# Reshaping an antibody interface against an RCK protein

The target is an RCK N-terminal domain-containing protein from Actinomycetes, possibly a single domain of it.

Target sequence: MSGLTVVVGYGNAALDVLRHLPLCDDVVVLDQDPIALTGAIANGARVVRGDGRDLCELRHAGVQFAGKVVVAVPDDQDGMQITLAARSLNRSAVVVAAVREPANQDLFARLGADEVFVHRCAKEQLP

Starting antibody Fv, numbered sequentially along each chain: VH: EVQLVESGGGLVQPGGSLRLSCAASGFTFSDADMHWVRQAPGKGLEWVASILIALGIISYADSVKGRFTISADTSKNTAYLQMNSLRAEDTAVYYCARVQEYEDRDGYLTLAILYWGQGTLVTVSS VL: DIQMTQSPSSLSASVGDRVTITCRASQSVYDYLAWYQQKPGKAPKLLIYSATKLQSGVPSRFSGSRSGTDFTLTISSLQPEDFATYYCQQMKGKPTFGQGTKVEIK

Structure prediction before any mutation:
Amino acid sequence: MSGLTVVVGYGNAALDVLRHLPLCDDVVVLDQDPIALTGAIANGARVVRGDGRDLCELRHAGVQFAGKVVVAVPDDQDGMQITLAARSLNRSAVVVAAVREPANQDLFARLGADEVFVHRCAKEQLP
Amino acid sequence: EVQLVESGGGLVQPGGSLRLSCAASGFTFSDADMHWVRQAPGKGLEWVASILIALGIISYADSVKGRFTISADTSKNTAYLQMNSLRAEDTAVYYCARVQEYEDRDGYLTLAILYWGQGTLVTVSS
Amino acid sequence: DIQMTQSPSSLSASVGDRVTITCRASQSVYDYLAWYQQKPGKAPKLLIYSATKLQSGVPSRFSGSRSGTDFTLTISSLQPEDFATYYCQQMKGKPTFGQGTKVEIK
Repeated sequence: MSGLTVVVGYGNAALDVLRHLPLCDDVVVLDQDPIALTGAIANGARVVRGDGRDLCELRHAGVQFAGKVVVAVPDDQDGMQITLAARSLNRSAVVVAAVREPANQDLFARLGADEVFVHRCAKEQLP
Repeated sequence: EVQLVESGGGLVQPGGSLRLSCAASGFTFSDADMHWVRQAPGKGLEWVASILIALGIISYADSVKGRFTISADTSKNTAYLQMNSLRAEDTAVYYCARVQEYEDRDGYLTLAILYWGQGTLVTVSS
Repeated sequence: DIQMTQSPSSLSASVGDRVTITCRASQSVYDYLAWYQQKPGKAPKLLIYSATKLQSGVPSRFSGSRSGTDFTLTISSLQPEDFATYYCQQMKGKPTFGQGTKVEIK
């Protein structure tokens, strides 16, 4: 099992998922917002500023080597795009998606998410 | 121009309380990652507490947890350190500090404290 | 918490000497390491960020390096104004400082 978890989109949804991860995992956070990245550093993560919809930026964050990928962006359309991209880069990783609209759960699963849970927050903010 | 001005230091008895203030200007305070760092006379630097204001993320050193509370008032551009149950070992100059973000060409982000206040002295004397 | 072990605690050197100060982290902090200079009665001044990168306005005789969890600040040719105490600080999670190194000019 790879000890790398890549988190795309850092906020309350990502934190809910991360509470259940082994403490020994290395975590890389990919987010466009430098304030979110500052929060991730405060929680011990390595951070990369970037757009998770871009395959090159997902590779740069190490998705192809990850044991787990967490897709927790606030926009479900973006989340579905990122889920598909992450699965195309890594067939074996456990892909966990935080889904905002319950109606989208089945589509996330079809696009490659192994685990899906609903986090109904219109704006992603850390606690 | 970034300015950080601490105030509220003074002499206090053990078990007492004191509130430090850090008036900030020259940057967007609501986005800031603000820290308190202290230095006992003749000793090294010790990180005390931090607040990432926009996200409400607060951390404390184990030596002060449960006794000190960091907060910020964005309407006054001021960070605070409420110090309760003070002990002689809390005697120090207290600095207010602001973290700067650094991004490389590959998007990797790191942090360092770039801006420091002048410090305010807290003396806890029995 | 991550402990930073800084050495030496003090050193004496002559103007023009090459000076090396080390910090060792108790676990990986990546390149989340800064170096500060502090003169008596003054707030610290940032010298190096990201373990190796020189802050704007800092003389090029200062440099930082990293090997795993070992970090080094080097002053290539010590000047009289470099008499100060130097601190490392890691910024992963709760930011912690090394104990400091006092540099005295012989």

None of these binders was made or assayed, so every structure and binding effect here is a computed prediction.

## The strand edge at Arg49

The first round made heavy-chain A54P/G107L. Ala54, in CDR-H2, rested on target Ile35, while Gly107, in CDR-H3, formed a backbone hydrogen bond with target Arg49. Computed binding went down. Both contacts survived, but others disappeared, including the salt bridge between light-chain Asp31 and target Arg46. Proline's rigidity or leucine's bulk may have shifted the fit, and the starting design remained the template.

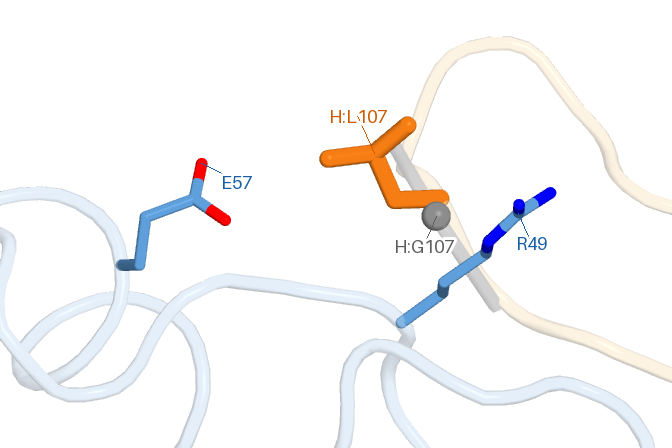
Heavy-chain G107L near target Arg49 and Glu57, with the old side chain in gray, the new one in orange and target residues in blue. Throughout, dashed lines are the polar contacts of just the one model drawn; the discussion ignores those that don't recur across predictions.

Next came heavy-chain I58T/G107N, pairing a CDR-H2 position that had no lasting target contact with the same glycine. The modelled interaction got stronger, and this became the template. Asn107 kept the backbone bond and also packed against target Arg49, while Thr58 stayed out of contact. A modest polar side chain plausibly suits an arginine neighbor, though neither replacement was tried alone.

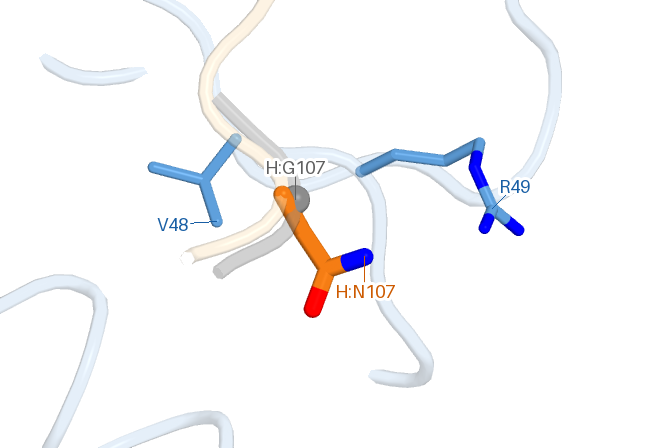
Heavy-chain G107N beside target Val48 and Arg49.

## The tyrosines around Arg46

Light-chain Y30R/Y32F changed CDR-L1. Tyr30 hydrogen-bonded to target Asp26 and lay against Arg46; Tyr32 touched target Ile41 and bonded to the backbone of Ala45 and Val47. The design was far less likely to bind, by the model, and had no reliable docked position. Phenylalanine lacks tyrosine's bonding hydroxyl, and arginine may have been repelled by target Arg46.

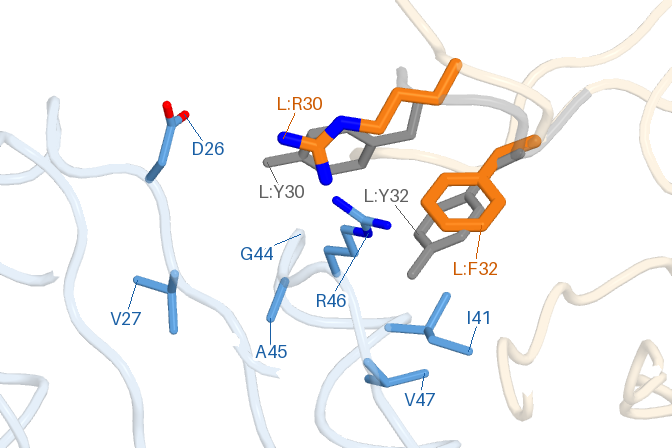
Light-chain Y30R/Y32F among target Asp26, Ile41 and the stretch from Gly44 to Val47.

Heavy-chain Y108L/L111M moved to CDR-H3, where Tyr108 covered target Arg46, Val48 and His60, and Leu111 met the target helix at Thr38 and Ile41. Computed binding fell sharply. With no dependable complex to inspect, one guess is that leucine could not span the surface the ring had covered.

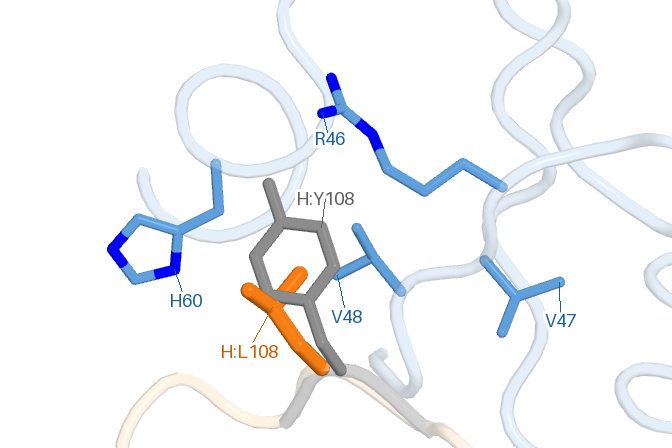
Heavy-chain Y108L facing target Arg46, Val47, Val48 and His60.

Heavy-chain Y108L returned with light-chain G93M, at a CDR-L3 glycine whose backbone bonded to that of target Ile41. Again the modelled interaction was much weaker, and its geometry uncertain. The repeat cast suspicion on losing the ring, although methionine could also have crowded a close backbone approach.

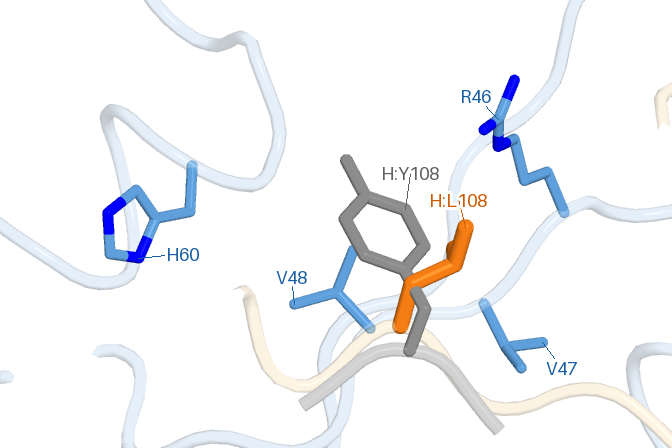
Heavy-chain Y108L near target Arg46, Val48 and His60.

## The helix face and the long heavy-chain loop

Heavy-chain D31E/D33E lengthened the CDR-H1 aspartates touching target Ile35 and Thr38, respectively. This was predicted to diminish binding greatly, leaving no convincing placement. Neither aspartate had a salt bridge to preserve, and longer acids may have pushed charge onto an uncharged patch.

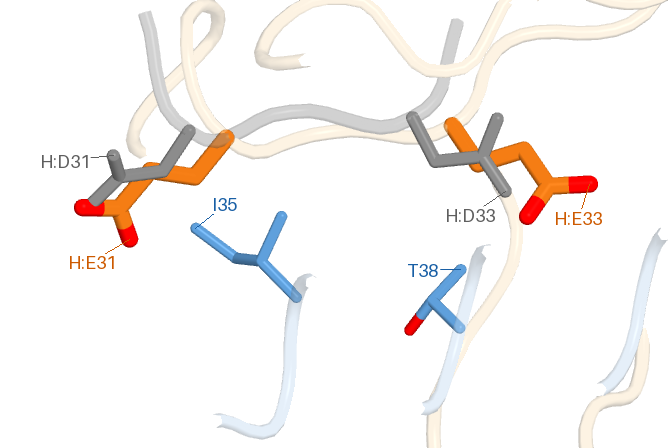
Heavy-chain D31E/D33E next to target Ile35 and Thr38.

The following round combined heavy-chain N107D with light-chain Y30L. The asparagine lay along target Arg49, and the tyrosine engaged target Asp26 and Arg46. Computed binding dropped steeply, and the antibody could not be placed with confidence. An acid near arginine might seem attractive, but any benefit may have been outweighed by losing the tyrosine's ring and hydroxyl.

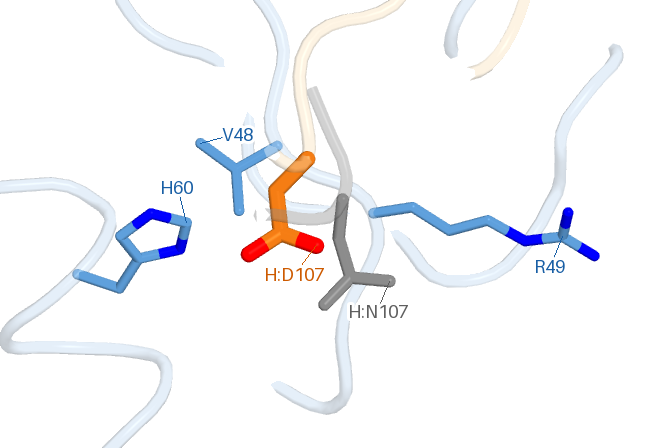
Heavy-chain N107D near target Val48, Arg49 and His60.

Heavy-chain Y108M and light-chain Y30I then replaced both tyrosines that leaned on target Arg46. By the model, binding became much less likely, with no settled arrangement. Flat rings pack well against arginine, and these aliphatic side chains probably made poor substitutes.

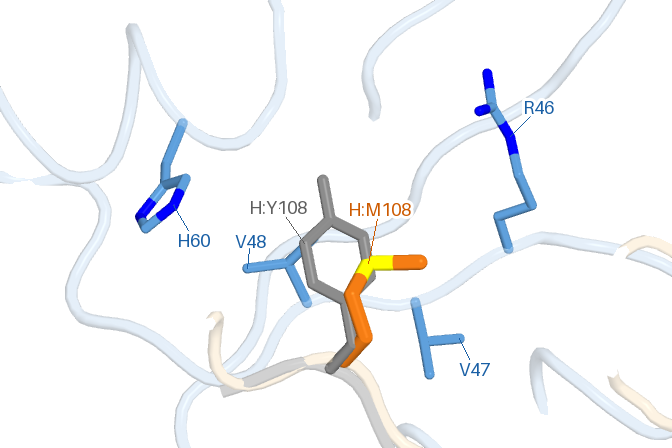
Heavy-chain Y108M opposite target Arg46, Val48 and His60.

Heavy-chain L109V was paired with light-chain Y30T. Leu109 touched target Pro34 and Leu37 and shared a backbone bond with Val47, while Tyr30 still met target Asp26 and Arg46. The modelled interaction weakened drastically. No trustworthy structure separated the effects, but threonine's hydroxyl has much less reach than tyrosine's, which may have mattered.

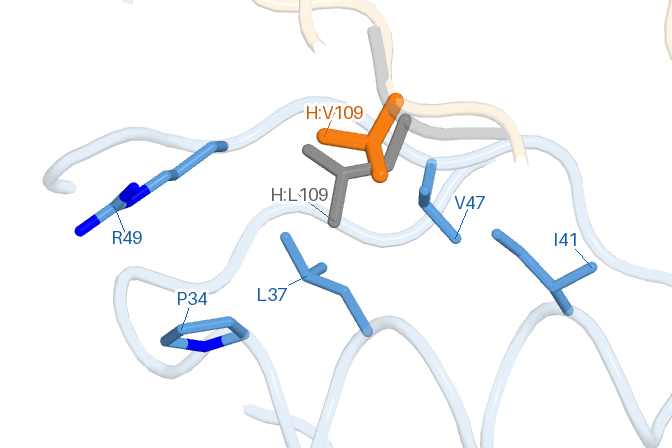
Heavy-chain L109V among target Pro34, Leu37, Ile41 and Val47.

Heavy-chain Y108R/L111Y revisited the ring over target Arg46, Val48 and His60 and the leucine against target Thr38 and Ile41. Computed binding went far down, without a credible docking. Arginine would face another positive charge, and tyrosine may have been too large for the space beside the helix.

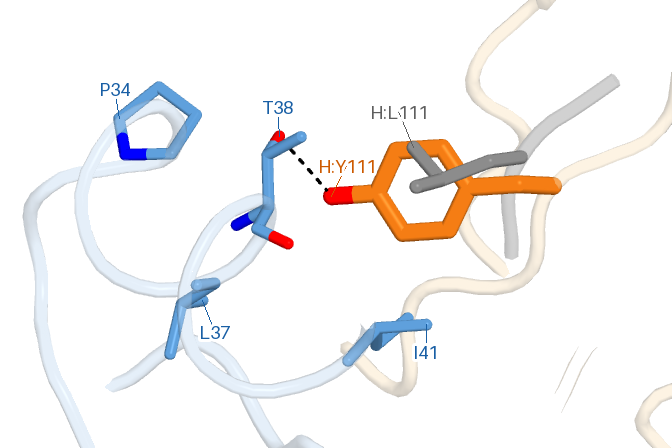
Heavy-chain L111Y against target Pro34, Leu37, Thr38 and Ile41.

In heavy-chain D106G/L109Y, the outgoing aspartate touched target His60 and made a backbone hydrogen bond to it; the leucine sat by target Pro34, Leu37 and Val47. A large loss of binding was predicted, and the complex was left unresolved. Glycine could have loosened the loop, or tyrosine overfilled the gap between helix and strand. The I58T/G107N design was still the template.

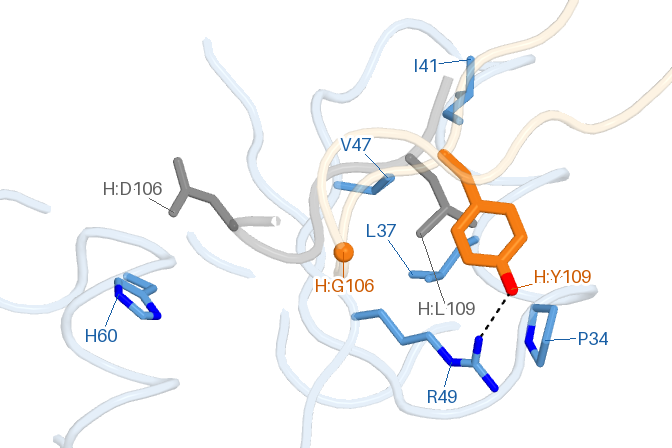
Heavy-chain D106G/L109Y with target Pro34, Leu37, Val47 and His60.

## Both ends of the helix

Heavy-chain D33F and light-chain K92R changed an aspartate on target Thr38 and a CDR-L3 lysine on target Gly44. Computed binding went up, making this the new template. Phe33 reached target Ala42 as well as Thr38, and Arg92 added a hydrogen bond to the target Gly44 backbone. A ring probably suits that uncharged helix face better than an acid, and arginine offers more hydrogen-bond donors than lysine. Either or both could have helped.

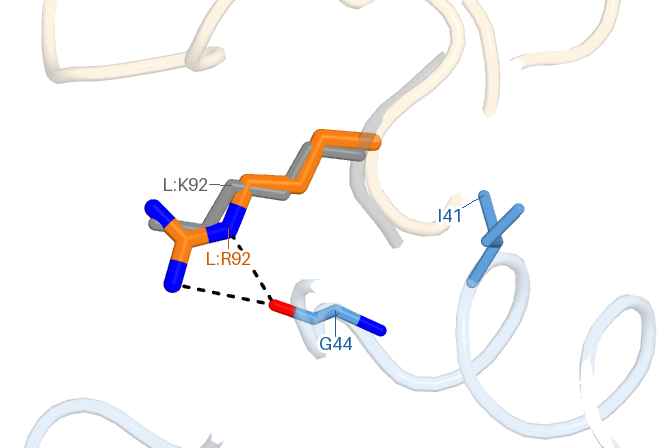
Light-chain K92R near target Ile41 and Gly44.

Heavy-chain L111I and light-chain Y30R came next. The leucine contacted target Thr38 and Ile41, and the tyrosine rested on target Arg46. The modelled interaction became far weaker, with no clear bound position. Charge repulsion at position 30 was again a candidate, though isoleucine's different branching could also have disturbed packing.

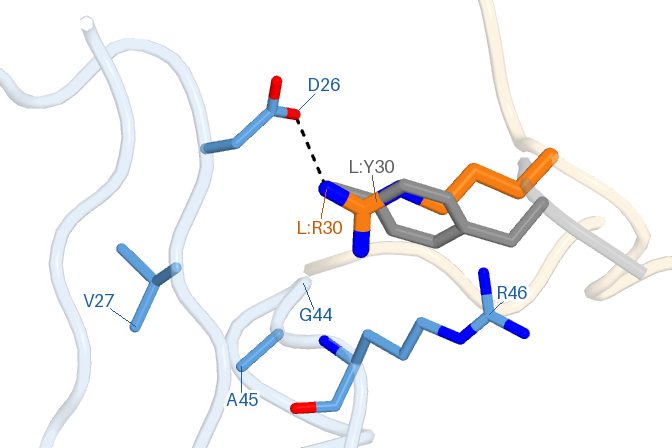
Light-chain Y30R by target Asp26, Gly44 and Arg46.

Heavy-chain L55R/L109V replaced a CDR-H2 leucine touching target Ile35 and Leu126, along with the leucine at target Pro34, Leu37 and Val47. The pair was predicted to boost binding and was carried forward as the template.

Arg55 stayed on target Ile35 and formed a salt bridge with target Asp33, a plausible source of the gain. Val109 kept its backbone bond and now packed on target Val47 instead of Pro34 and Leu37. Heavy-chain Tyr108 lost touch with target His60, and Leu111 with target Thr38. Since valine was tolerated here, the earlier trouble may have come from its partner, light-chain Y30T.

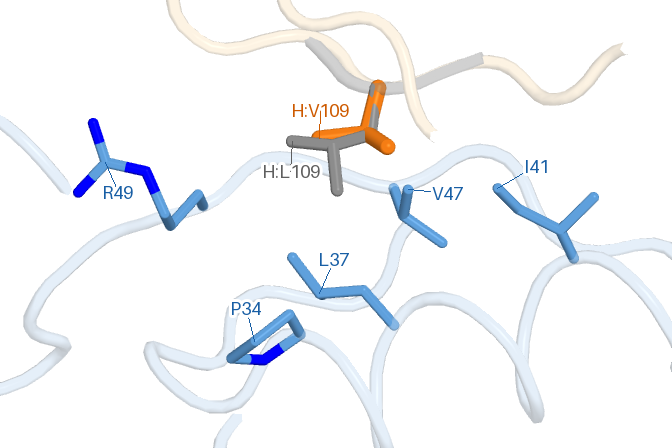
Heavy-chain L109V near target Pro34, Leu37, Val47 and Arg49.

## The strand and the charged rim

Heavy-chain N107G/Y108H restored the original glycine at target Arg49 and put a smaller ring where tyrosine covered target Arg46 and Val48. The design was less likely to bind, by the model. Gly107 retained only its backbone bond, and His108 touched target Val48 but not Arg46. Heavy-chain Phe33 also left target Ala42, and light-chain Tyr32 stopped packing on target Ala45. Reduced cover over the target's arginines was a likely cost.

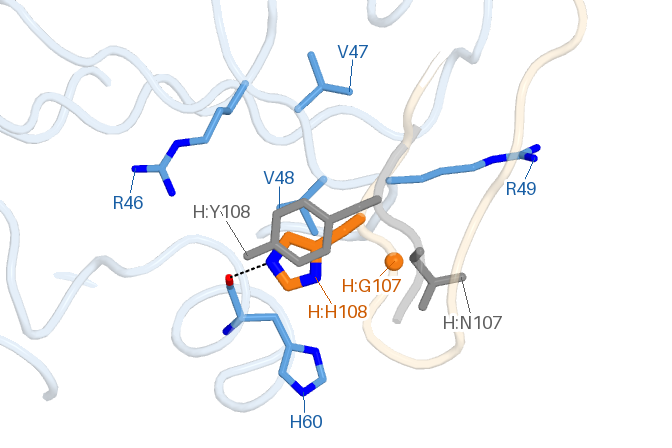
Heavy-chain N107G/Y108H along target Arg46, Val48 and Arg49.

Heavy-chain R55E reversed the charge paired with target Asp33, while light-chain D31F replaced an aspartate that only grazed target Arg46. Computed binding went down substantially. Glu55 still touched target Ile35, but the salt bridge was gone, and light-chain Phe31 found no stable partner. Packing on target Ala42 and Ala45 slipped too. Setting one acid beside another probably contributed.

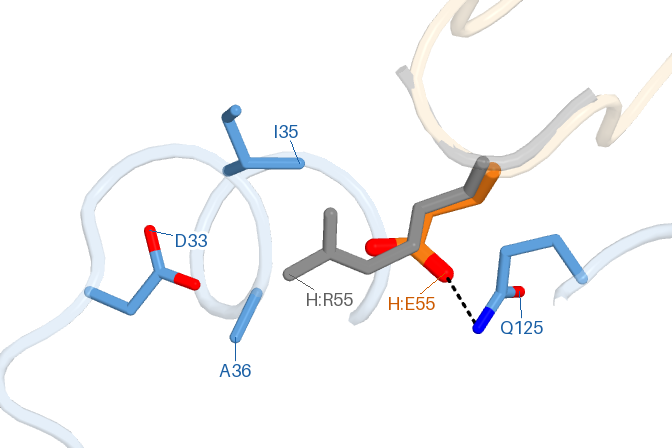
Heavy-chain R55E near target Asp33, Ile35 and Ala36.

Heavy-chain F33L/E103Y altered the ring on target Thr38 and Ala42 and the CDR-H3 glutamate salt-bridged to target Arg49. The modelled interaction got weaker. Leu33 no longer reached Ala42, and Tyr103 packed on Arg49 without pairing with its charge. Heavy-chain Leu111 regained target Thr38, but heavy-chain Glu101 lost its hydrogen bond there, and light-chain Tyr32 let go of target Ala45. Both reach and charge appeared to matter.

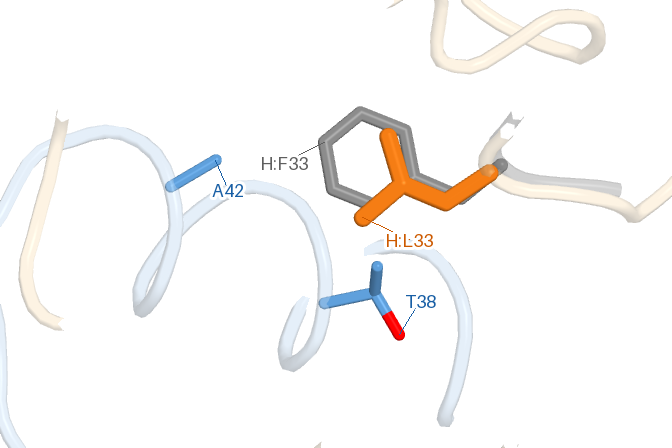
Heavy-chain F33L over target Thr38 and Ala42.

## What this target wants

The best design overall was the template carrying heavy-chain D33F/L55R/I58T/G107N/L109V and light-chain K92R. It had a confidently modelled interface and was predicted to bind far better than the start.

Final sequence: VH: EVQLVESGGGLVQPGGSLRLSCAASGFTFSDAFMHWVRQAPGKGLEWVASILIARGITSYADSVKGRFTISADTSKNTAYLQMNSLRAEDTAVYYCARVQEYEDRDNYVTLAILYWGQGTLVTVSS VL: DIQMTQSPSSLSASVGDRVTITCRASQSVYDYLAWYQQKPGKAPKLLIYSATKLQSGVPSRFSGSRSGTDFTLTISSLQPEDFATYYCQQMRGKPTFGQGTKVEIK

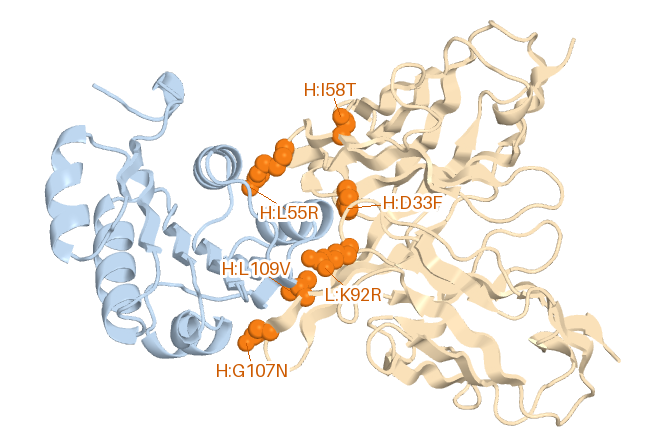
The whole final complex, with the target in pale blue, the binder in pale orange and side chains that differ from the start as orange spheres.

Along the target's strand, the predictions favor backbone pairing from heavy-chain positions 107 and 109 to Arg49 and Val47, with a neutral polar asparagine at 107 and a compact aliphatic side chain at 109. They favor tyrosines at heavy-chain 108 and light-chain 30 against target Arg46, and at light-chain 32 for bonding to the target backbone.

On the helix, the preferred side chains are phenylalanine at heavy-chain 33, across target Thr38 and Ala42, and leucine at heavy-chain 111, against Ile41. Light-chain Gly93 and Arg92 engage the target backbone at Ile41 and Gly44. At the rim, the model favors opposite charges: heavy-chain Arg55 for target Asp33, and heavy-chain Glu103 for target Arg49.

Replacements always came in pairs, so each individual preference is an inference. Still, the predictions argue against giving up those tyrosines, placing like charges together, lengthening the CDR-H1 acids, or putting bulky rings at heavy-chain 109 and 111.